# Fitting a minibinder to dihydrofolate reductase

The surface this binder covers is a cleft in dihydrofolate reductase, with strands at its floor and helices and loops along its sides. It offers hydrophobic patches, charged side chains and glycine-rich loops whose backbone is open to hydrogen bonding. The binder has 64 residues in three helices, and its second helix lies in the cleft.

Target sequence: MKKIIIAAVAENDVIGKDGEIPWHIPKDLQHFKEKTTGHTVVMGRKTFESLPDSFTPLPDRENIVLTRSDFSPKNESVKLANSLDEAWEKAESEKIFIIGGAGIYRQTMSEADKMILTEIHEEYKGDTYFPEFSEENWKEVEREEHREFDFAEYSSN

Starting binder: MSKEIEERAEEILKSLLEEFGDDPEEIRDAIEAYAARNAQGGSPKQKDLLEAILRARNKKFFGY

Computed backbone of the complex, before any changes:
């Protein structure tokens, strides 16, 4: 079982502004779909509530929502977990993608095996940030360079 | 309904059409990926924009 953080991050660590990503990189959308389809996605409740009803669950993926509250998702295939350990126990895929938001990224970083980051070559104003991480704990293992962004992969040390 | 949200939704849909083509189901898949990626910001406000993008797609392809 691999726990994989996946995020798109601006040069100044912004991951969102008013619930939107301020950039538009279609290649990153394809990358996200290709990486996560067929596997488990773990998300916070705010992230879940940001999705259209027709995309809860995100199709072709096992959806787990990390929340302390009891709520009834409209589609019963959406799984709830009130702790990280419960989320890992409920996951049926060998790959578990952590897709946000910021609080969930922060909670999971010490337990994640990999990070797959789209690193945007521009700073953006935002209100939501990716947690700082250190080269002592994370080693870059792959980088695909593009003009406006890179696809980078990091492995936990 | 905010006119700003509808205009933003049309702008995003136009960009997705340019990148992914104009097949109704391929665009729905692209909107799904956009929605999932955008959700890393984690705000319920985004839901209105994403629903507007889906409405814009329906209007373009099906007239409703």
């Amino acid at each position: 079982m691999k726990k994989i953080i996946i995020a798109a991050v601006a040069e100044n660590d912004v991951i969102g502004k008013d619930g939107e990503i301020p950039w538009h990189i279609p290649k990153d959308l394809q990358h996200f779909k290709e990486k996560t389809t067929g596997h488990t996605v773990v998300m916070g409740r705010k992230t879940f509530e940001s999705l259209p009803d027709s995309f809860t669950p995100l199709p072709d993926r096992e959806n787990i929502v990390l929340t302390r509250s009891d709520f009834s998702p409209k589609n019963e295939s959406v799984k709830l977990a009130n702790s990280l350990d419960e989320a890992w126990e409920k996951a049926e895929s060998e790959k578990i993608f952590i897709i946000g938001g910021a609080g969930i990224y922060r909670q999971t970083m010490s337990e994640a095996d990999k990070m797959i980051l789209t690193e945007i070559h521009e700073e953006y104003k935002g209100d939501t940030y990716f947690p700082e991480f250190s080269e002592e704990n994370w080693k870059e293992v792959e980088r695909e360079e593009h003009r406006e962004f890179d696809f980078a992969e990091y492995s936990s040390n | 309904m905010s006119k700003e949200i509808e205009e933003r939704a049309e702008e995003i849909l136009k960009s997705l059409l340019e990148e992914f083509g104009d097949d109704p189901e391929e665009i729905r898949d692209a909107i799904e990926a956009y929605a999932a990626r955008n959700a890393q910001g984690g705000s319920p406000k985004q839901k209105d924009l994403l629903e507007a993008i889906l409405r814009a797609r329906n209007k373009k392809f099906f007239g409703y």

All structures here are computer models, and the effects on binding are predicted by scoring them, not measured. Each step mutates the reference, meaning the best design so far, and is compared with it.

## Step 1: R37F/Q40L

What happens when the binder's Arg37 and Gln40, both in helix 2, become hydrophobic?

The result is a large predicted loss. Phe37 still touches the target's Leu29 and Phe32, but gives up arginine's salt bridge with Asp28 and its reach to Ala7 and Ala8. Leu40 cannot make glutamine's hydrogen bonds to the backbone of target Ala8 and Ile15. The cleft may need polar partners, though neither mutation is tested alone. The starting design remains the reference.

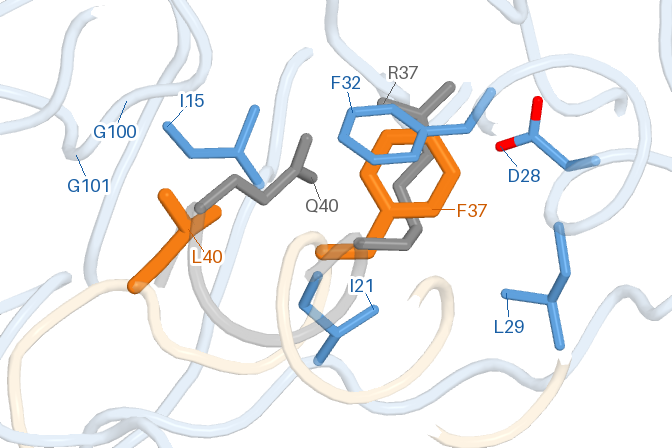
R37F and Q40L, with old side chains in gray and new ones in orange, sit among target residues in blue, including Ile15, Asp28 and Phe32. In every panel, a dashed line is a polar contact in that particular model; the text follows the consensus of the predictions, so the two can differ.

## Step 2: A30V/R37M

How does helix 2 fare with valine at 30 and methionine at 37?

This design is predicted to bind more weakly and is dropped. Val30, like alanine, only grazes the target's Leu29. Met37 rests against target Asp28, Leu29 and Phe32, but loses the salt bridge and the contacts with Ala7, Ala8 and Ile21. A flexible chain apparently cannot replace arginine's charge and reach.

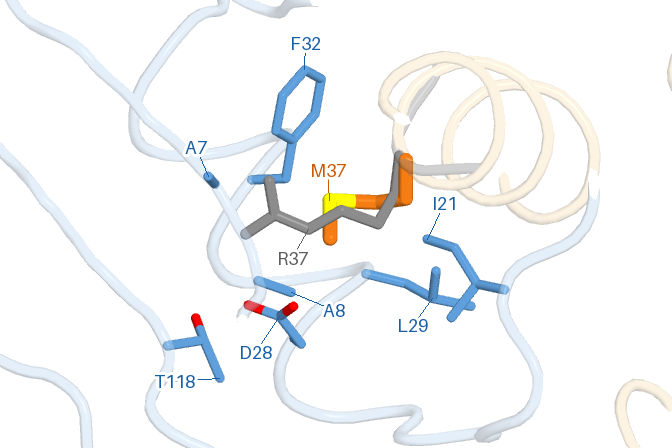
R37M is shown with the target's Ala7, Ala8, Asp28, Leu29 and Phe32.

## Step 3: R28E/A35V

What comes of reversing the charge at binder position 28 and enlarging Ala35?

Predicted binding is about the same, so the reference stands. Glu28 largely lets go of the target's Phe55, while Val35, further along helix 2, keeps its own contact with that ring and adds target Pro52. The changes may offset each other, or both may matter little.

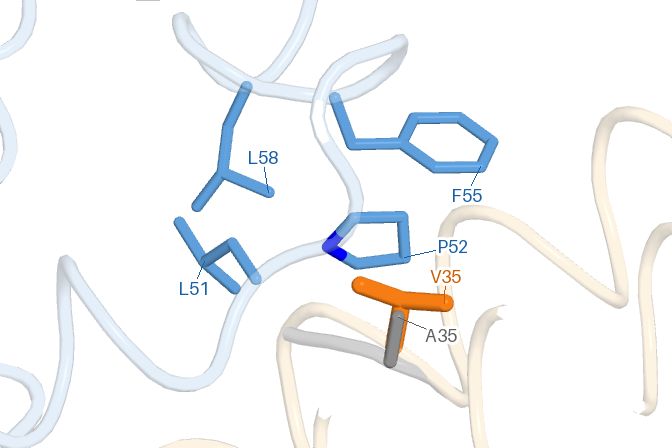
A35V appears beside the target's Leu51, Pro52, Phe55 and Leu58.

## Step 4: E32V/G41Q

What if helix 2 takes valine in place of Glu32 and glutamine in place of Gly41?

The pair brings a predicted gain and enters the reference. Gly41 made almost no contact, whereas Gln41 hydrogen-bonds to the backbone of the target's Lys17, Gly19 and Glu20 and lies against Gly16 and Thr128. Val32 stays on target Phe55 and Pro59 but loses the salt bridge with Arg61. An amide can both donate and accept hydrogen bonds, so Gln41's fit to the loop is a plausible cause, although its share is not isolated.

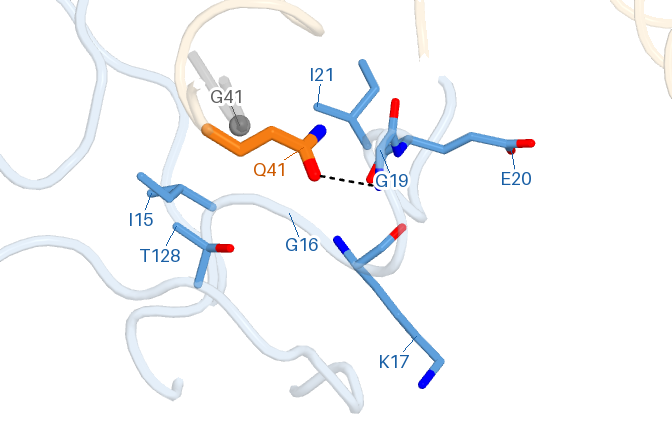
G41Q is drawn with target residues including Lys17, Gly19, Glu20 and Thr128.

## Step 5: V32L/E51N

Does it matter if the binder carries leucine at 32 and asparagine at 51?

By the score, the design is level with the reference, and neither mutation is kept. Leu32 covers the target's Phe55 and Pro59 as valine did. In helix 3, Asn51 removes a negative charge near target Asp53, but also loses a hydrogen bond to that residue's backbone and most contact with Pro52. Relief from repulsion may balance the lost contacts.

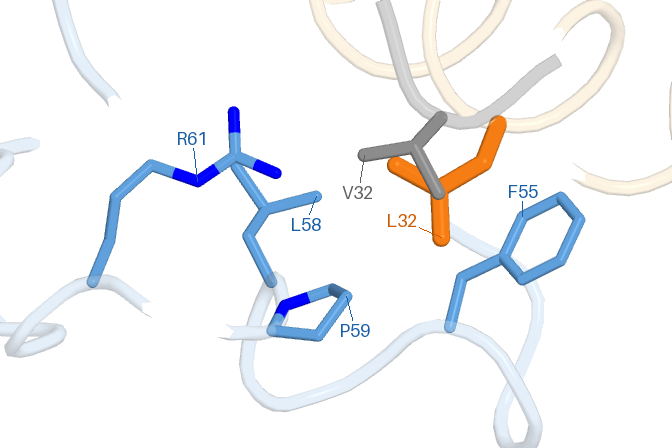
V32L is shown near the target's Phe55, Leu58, Pro59 and Arg61.

## Step 6: A33S/Q46S

What do serines do at position 33 in helix 2 and position 46 in helix 3?

With both, the binder is predicted to bind more tightly, and it becomes the reference. Ser33 gives up alanine's contact with the target's Phe32 but hydrogen-bonds to the Leu29 backbone. Gln46 merely leaned on target Gly19 and Glu20, while Ser46 bonds to the Gly19 backbone. The binder's Lys47 also gains a backbone-to-backbone hydrogen bond with target Ser50. Short hydroxyl side chains seem to suit these close approaches.

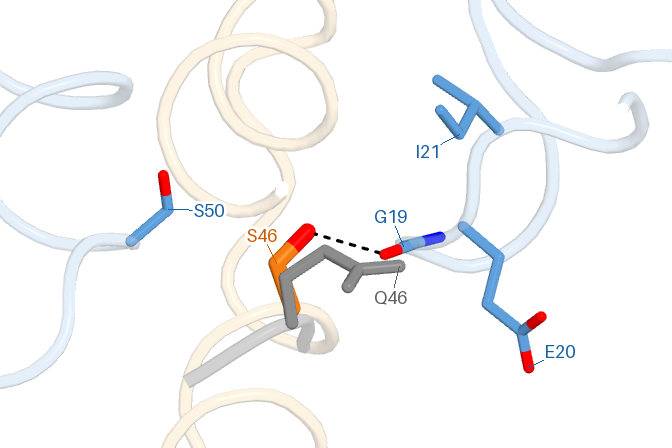
Q46S appears with the target's Gly19, Glu20, Ile21 and Ser50.

## Step 7: S15Q/Q40F

How does the binder respond to glutamine at 15 and an aromatic ring at 40?

It is inferior by the score, so both mutations are discarded. In helix 1, Gln15 touches the target's His24 without serine's hydrogen bond. Phe40 reaches target Thr47, Gly100, Gly101 and Thr128 but forfeits the backbone bonds to Ala8 and Ile15. The binder's neighbouring Ala39 also loses its hydrogen bond to target Thr47, suggesting that the ring disturbs how the helix sits.

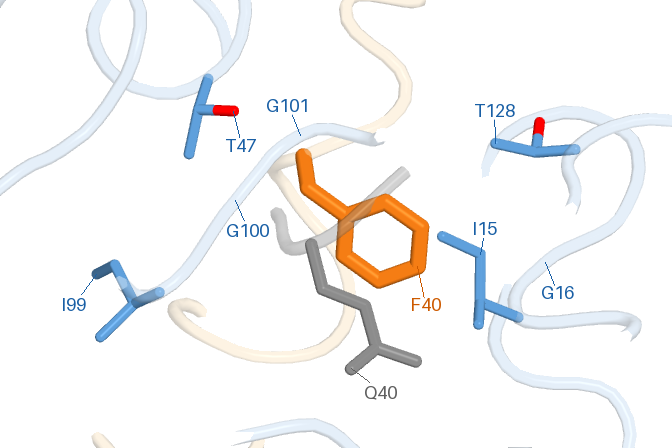
Q40F is drawn among the target's Ile15, Thr47, Gly100, Gly101 and Thr128.

## Step 8: Q40V/Q41H

What follows when the adjacent glutamines of helix 2 become valine and histidine?

Predicted binding hardly changes, and the glutamines stay. Val40 contacts the target's Ile15 and Gly101, and His41 lies against target Asp18 and Gly19 while hydrogen-bonding to Asp127. Both glutamines' bonds to the target backbone disappear, but the binder's Asn38 gains one to target Gly19. The new contacts may compensate, so the original bonds do not look indispensable.

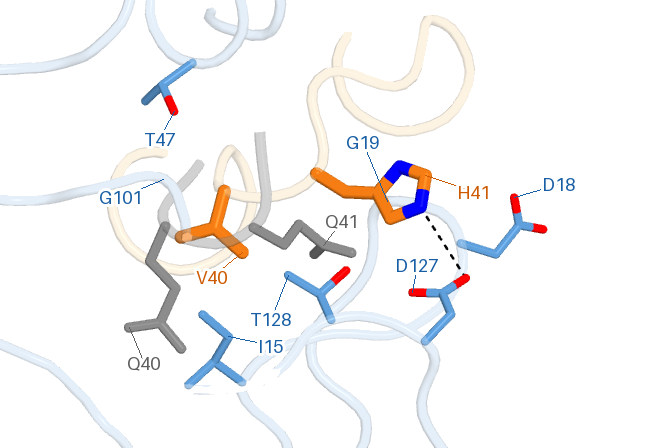
Q40V and Q41H are shown with the target's Ile15, Asp18, Gly19, Gly101 and Asp127.

## Step 9: I31M/Y34F

What is the effect of methionine at binder position 31, together with removing Tyr34's hydroxyl?

There is no clear predicted gain or loss, and the reference is unchanged. Met31 takes over isoleucine's contact with the target's Phe55. Phe34 keeps target Leu29 but leaves Ile21. Both helix 2 positions appear to tolerate a similar hydrophobic side chain.

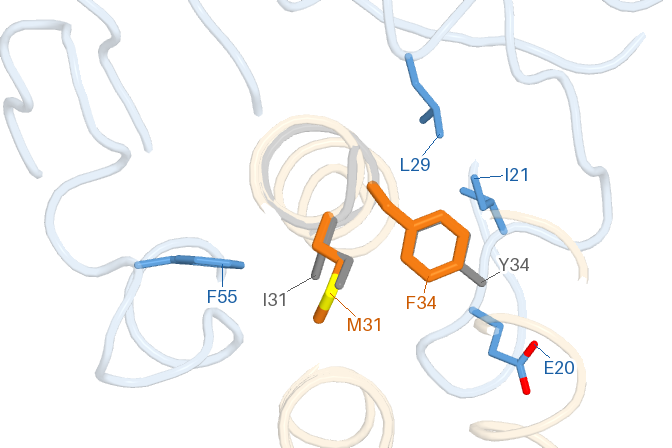
I31M and Y34F appear with the target's Glu20, Ile21, Leu29 and Phe55.

## Step 10: Y34W/S46D

How do tryptophan at 34 and aspartate at 46 affect the binder?

The design roughly ties with the reference by the score and is not adopted. Trp34 touches the target's Leu29 but not Ile21. Asp46 has no lasting contact, and the hydrogen bonds made by binder Ser46 and Ser33 both vanish. A new salt bridge from the binder's Glu19 to target Lys27 may help make up the difference.

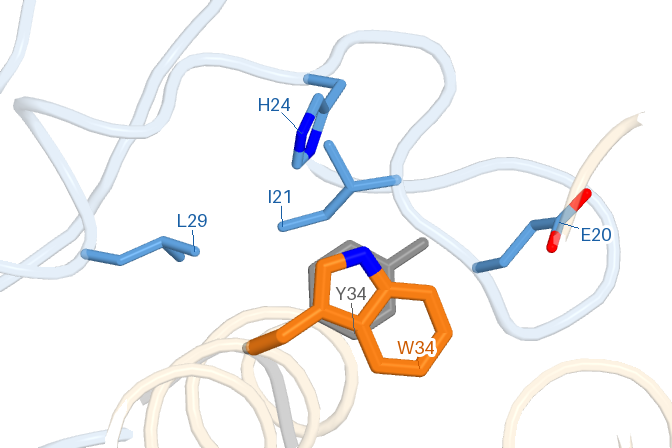
Y34W is drawn beside the target's Glu20, Ile21, His24 and Leu29.

## Step 11: Y34Q/A39I

What if helix 2 exchanges Tyr34 for glutamine and Ala39 for isoleucine?

The binder is predicted to bind far more weakly, and the pair is rejected. Gln34 retains the target's Leu29 but loses Ile21. Ile39 keeps alanine's backbone bond to target Thr47 and its contact with Leu51, and extends to Met43, Ile99 and Gly100. Meanwhile the binder's Lys45 loses its salt bridge with target Asp18. The added contacts at 39 may reflect crowding, and losing the ring at 34 could also be costly.

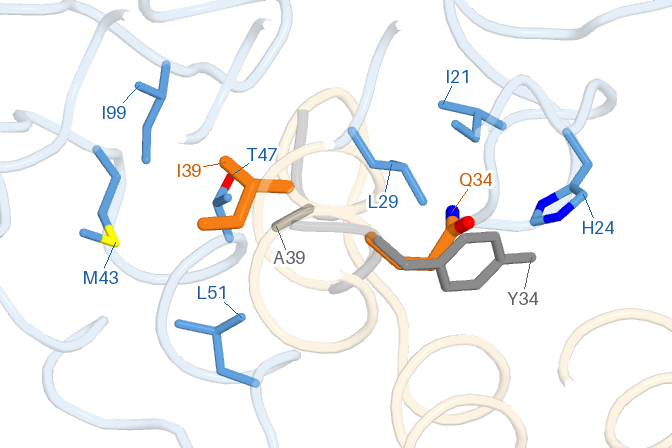
Y34Q and A39I are shown with target residues including Leu29, Met43, Thr47, Leu51 and Ile99.

## Step 12: R8K/Q40L

How does leucine at binder position 40 perform alongside lysine at 8?

The combination gives a predicted loss and is left behind. Lys8, in helix 1, preserves the salt bridge with the target's Glu20, though not arginine's packing against it. Leu40 touches target Ile15 but loses Tyr105 and the backbone hydrogen bonds. Val40 also lacked those bonds in step 8, so the difference may lie in leucine's shape or in the accompanying mutations.

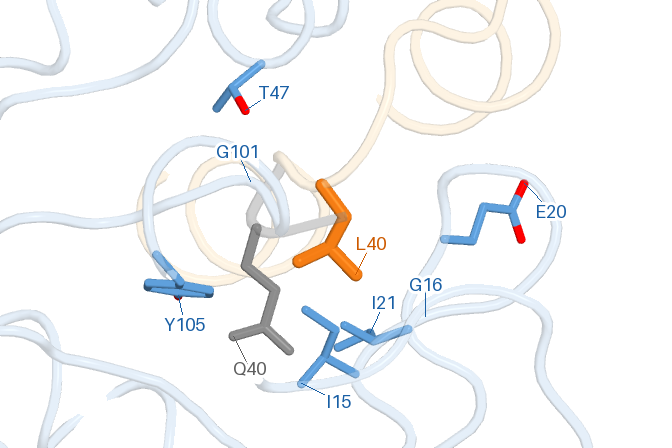
Q40L appears among the target's Ile15, Ile21, Thr47, Gly101 and Tyr105.

## Step 13: S15M/E19D

What happens when helix 1 receives methionine at 15 and a shorter acid at 19?

This version is superior by the score and becomes the reference. Met15 lies against the target's His24, where serine made a hydrogen bond, and Asp19 touches target Pro26 as glutamate did. Methionine can pack well on a ring, but these small contact changes do not clearly explain the result.

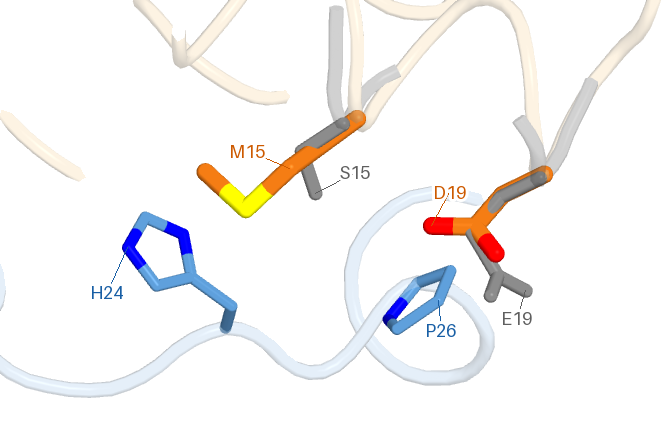
S15M and E19D are drawn with the target's His24 and Pro26.

## Step 14: S43T/L54I

Do conservative swaps at binder positions 43 and 54 make a difference?

Predicted binding stays essentially where it was, and so does the reference. Thr43, in the loop between helices 2 and 3, only brushes the target, as serine did. Ile54, in helix 3, meets the target's Pro52 and Phe55 just as leucine did, which probably explains the tie.

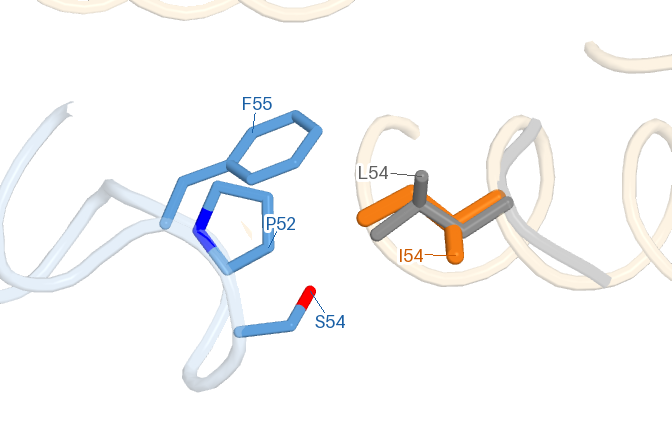
L54I is shown beside the target's Pro52, Ser54 and Phe55.

## Step 15: F20L/G42Q

What results from leucine at 20 in helix 1 and glutamine at 42 in the binder's loop?

The design is predicted to bind more weakly and is set aside. Phe20 rested on the target's Pro26 and Leu29, whereas Leu20 scarcely reaches the surface. Gln42 adds contacts with target Lys46 and Gly101 and a hydrogen bond to Thr47. These may be outweighed by the missing ring, or the loop may need glycine's backbone freedom.

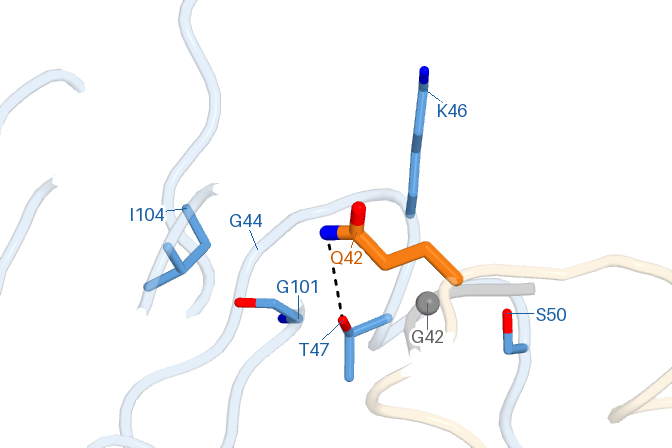
G42Q appears with target residues including Lys46, Thr47 and Gly101.

## Step 16: N38R/K47R

How do arginines at 38 in helix 2 and 47 in helix 3 work out?

They produce a predicted loss and are not kept. Arg38 forms a salt bridge with the target's Glu20 and bonds to the Gly19 backbone, but loses asparagine's bond to the Ile21 backbone. Arg47 retains the salt bridge with target Asp53, loses the backbone bond with Ser50 and approaches the positively charged Lys74. The new interactions apparently do not repay these costs.

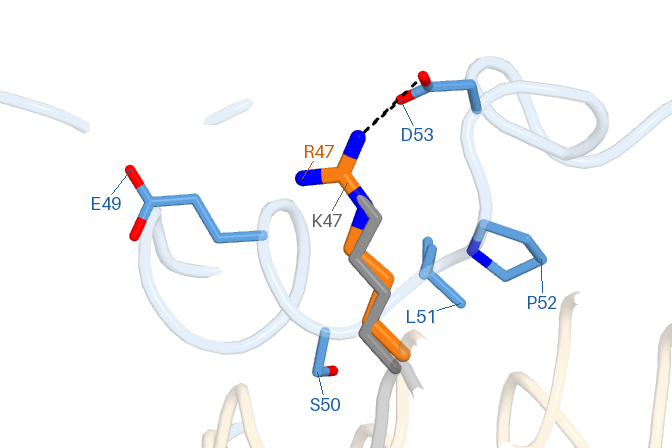
K47R is drawn near the target's Glu49, Ser50, Pro52 and Asp53.

## Step 17: A30L/N38E

What do leucine at 30 and glutamate at 38 do for helix 2?

The design is far inferior by the score, and the reference holds. Leu30 now presses on the target's Leu29, while the binder's Phe20 and Arg37 lose contact with it. Glu38 gives up the hydrogen bond to the target's Ile21 backbone and puts an acid beside Glu20. Displaced neighbours, the missing bond and charge repulsion could each contribute.

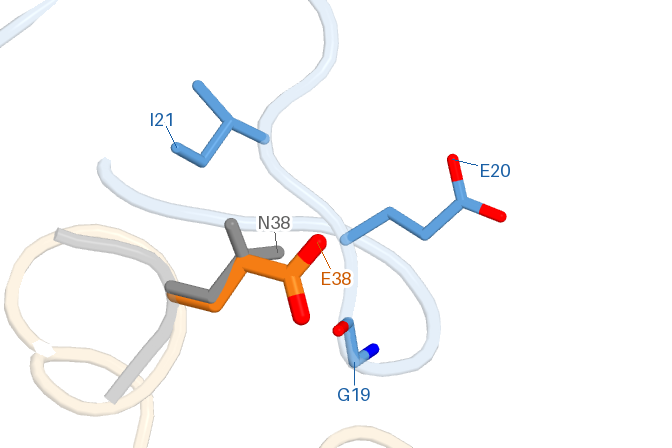
N38E is shown with the target's Gly19, Glu20 and Ile21.

## The design carrying S15M/E19D/E32V/A33S/G41Q/Q46S

The best design overall combines the mutations of steps 4, 6 and 13. It is predicted to bind far more tightly than the start, and its interface is modelled with confidence.

Final binder: MSKEIEERAEEILKMLLEDFGDDPEEIRDAIVSYAARNAQQGSPKSKDLLEAILRARNKKFFGY

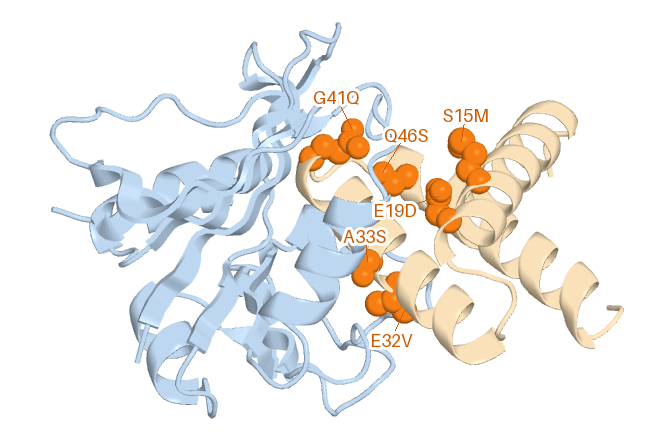
The whole final complex shows the target in pale blue and the binder in pale orange, with side chains that differ from the start as orange spheres.

## What does this target want from a binder?

The predictions favor a helix 2 that carries polar groups into the cleft. Binder Arg37 pairs with target Asp28, while binder Asn38, Gln40 and Gln41 offer amides to the target's backbone. Serines at binder positions 33 and 46 add further backbone bonds. Because the mutations came in pairs, these single-position preferences are inferences.

Around that core, the models favor hydrophobic cover. Binder positions 31, 32, 35 and 54 gather on the target's Phe55 and accept similar aliphatic side chains. Aromatic rings at binder positions 20 and 34 cover target Leu29, and the binder's Met15, introduced with Asp19, meets target His24.

The predictions argue against hydrophobic replacements for the binder's Arg37, either charge at 38, and leucine or phenylalanine at 40, although Val40 with His41 is tolerated. They also suggest keeping binder positions 30, 39 and 42 small, since larger side chains there can add contacts in designs that are nonetheless predicted to bind more weakly.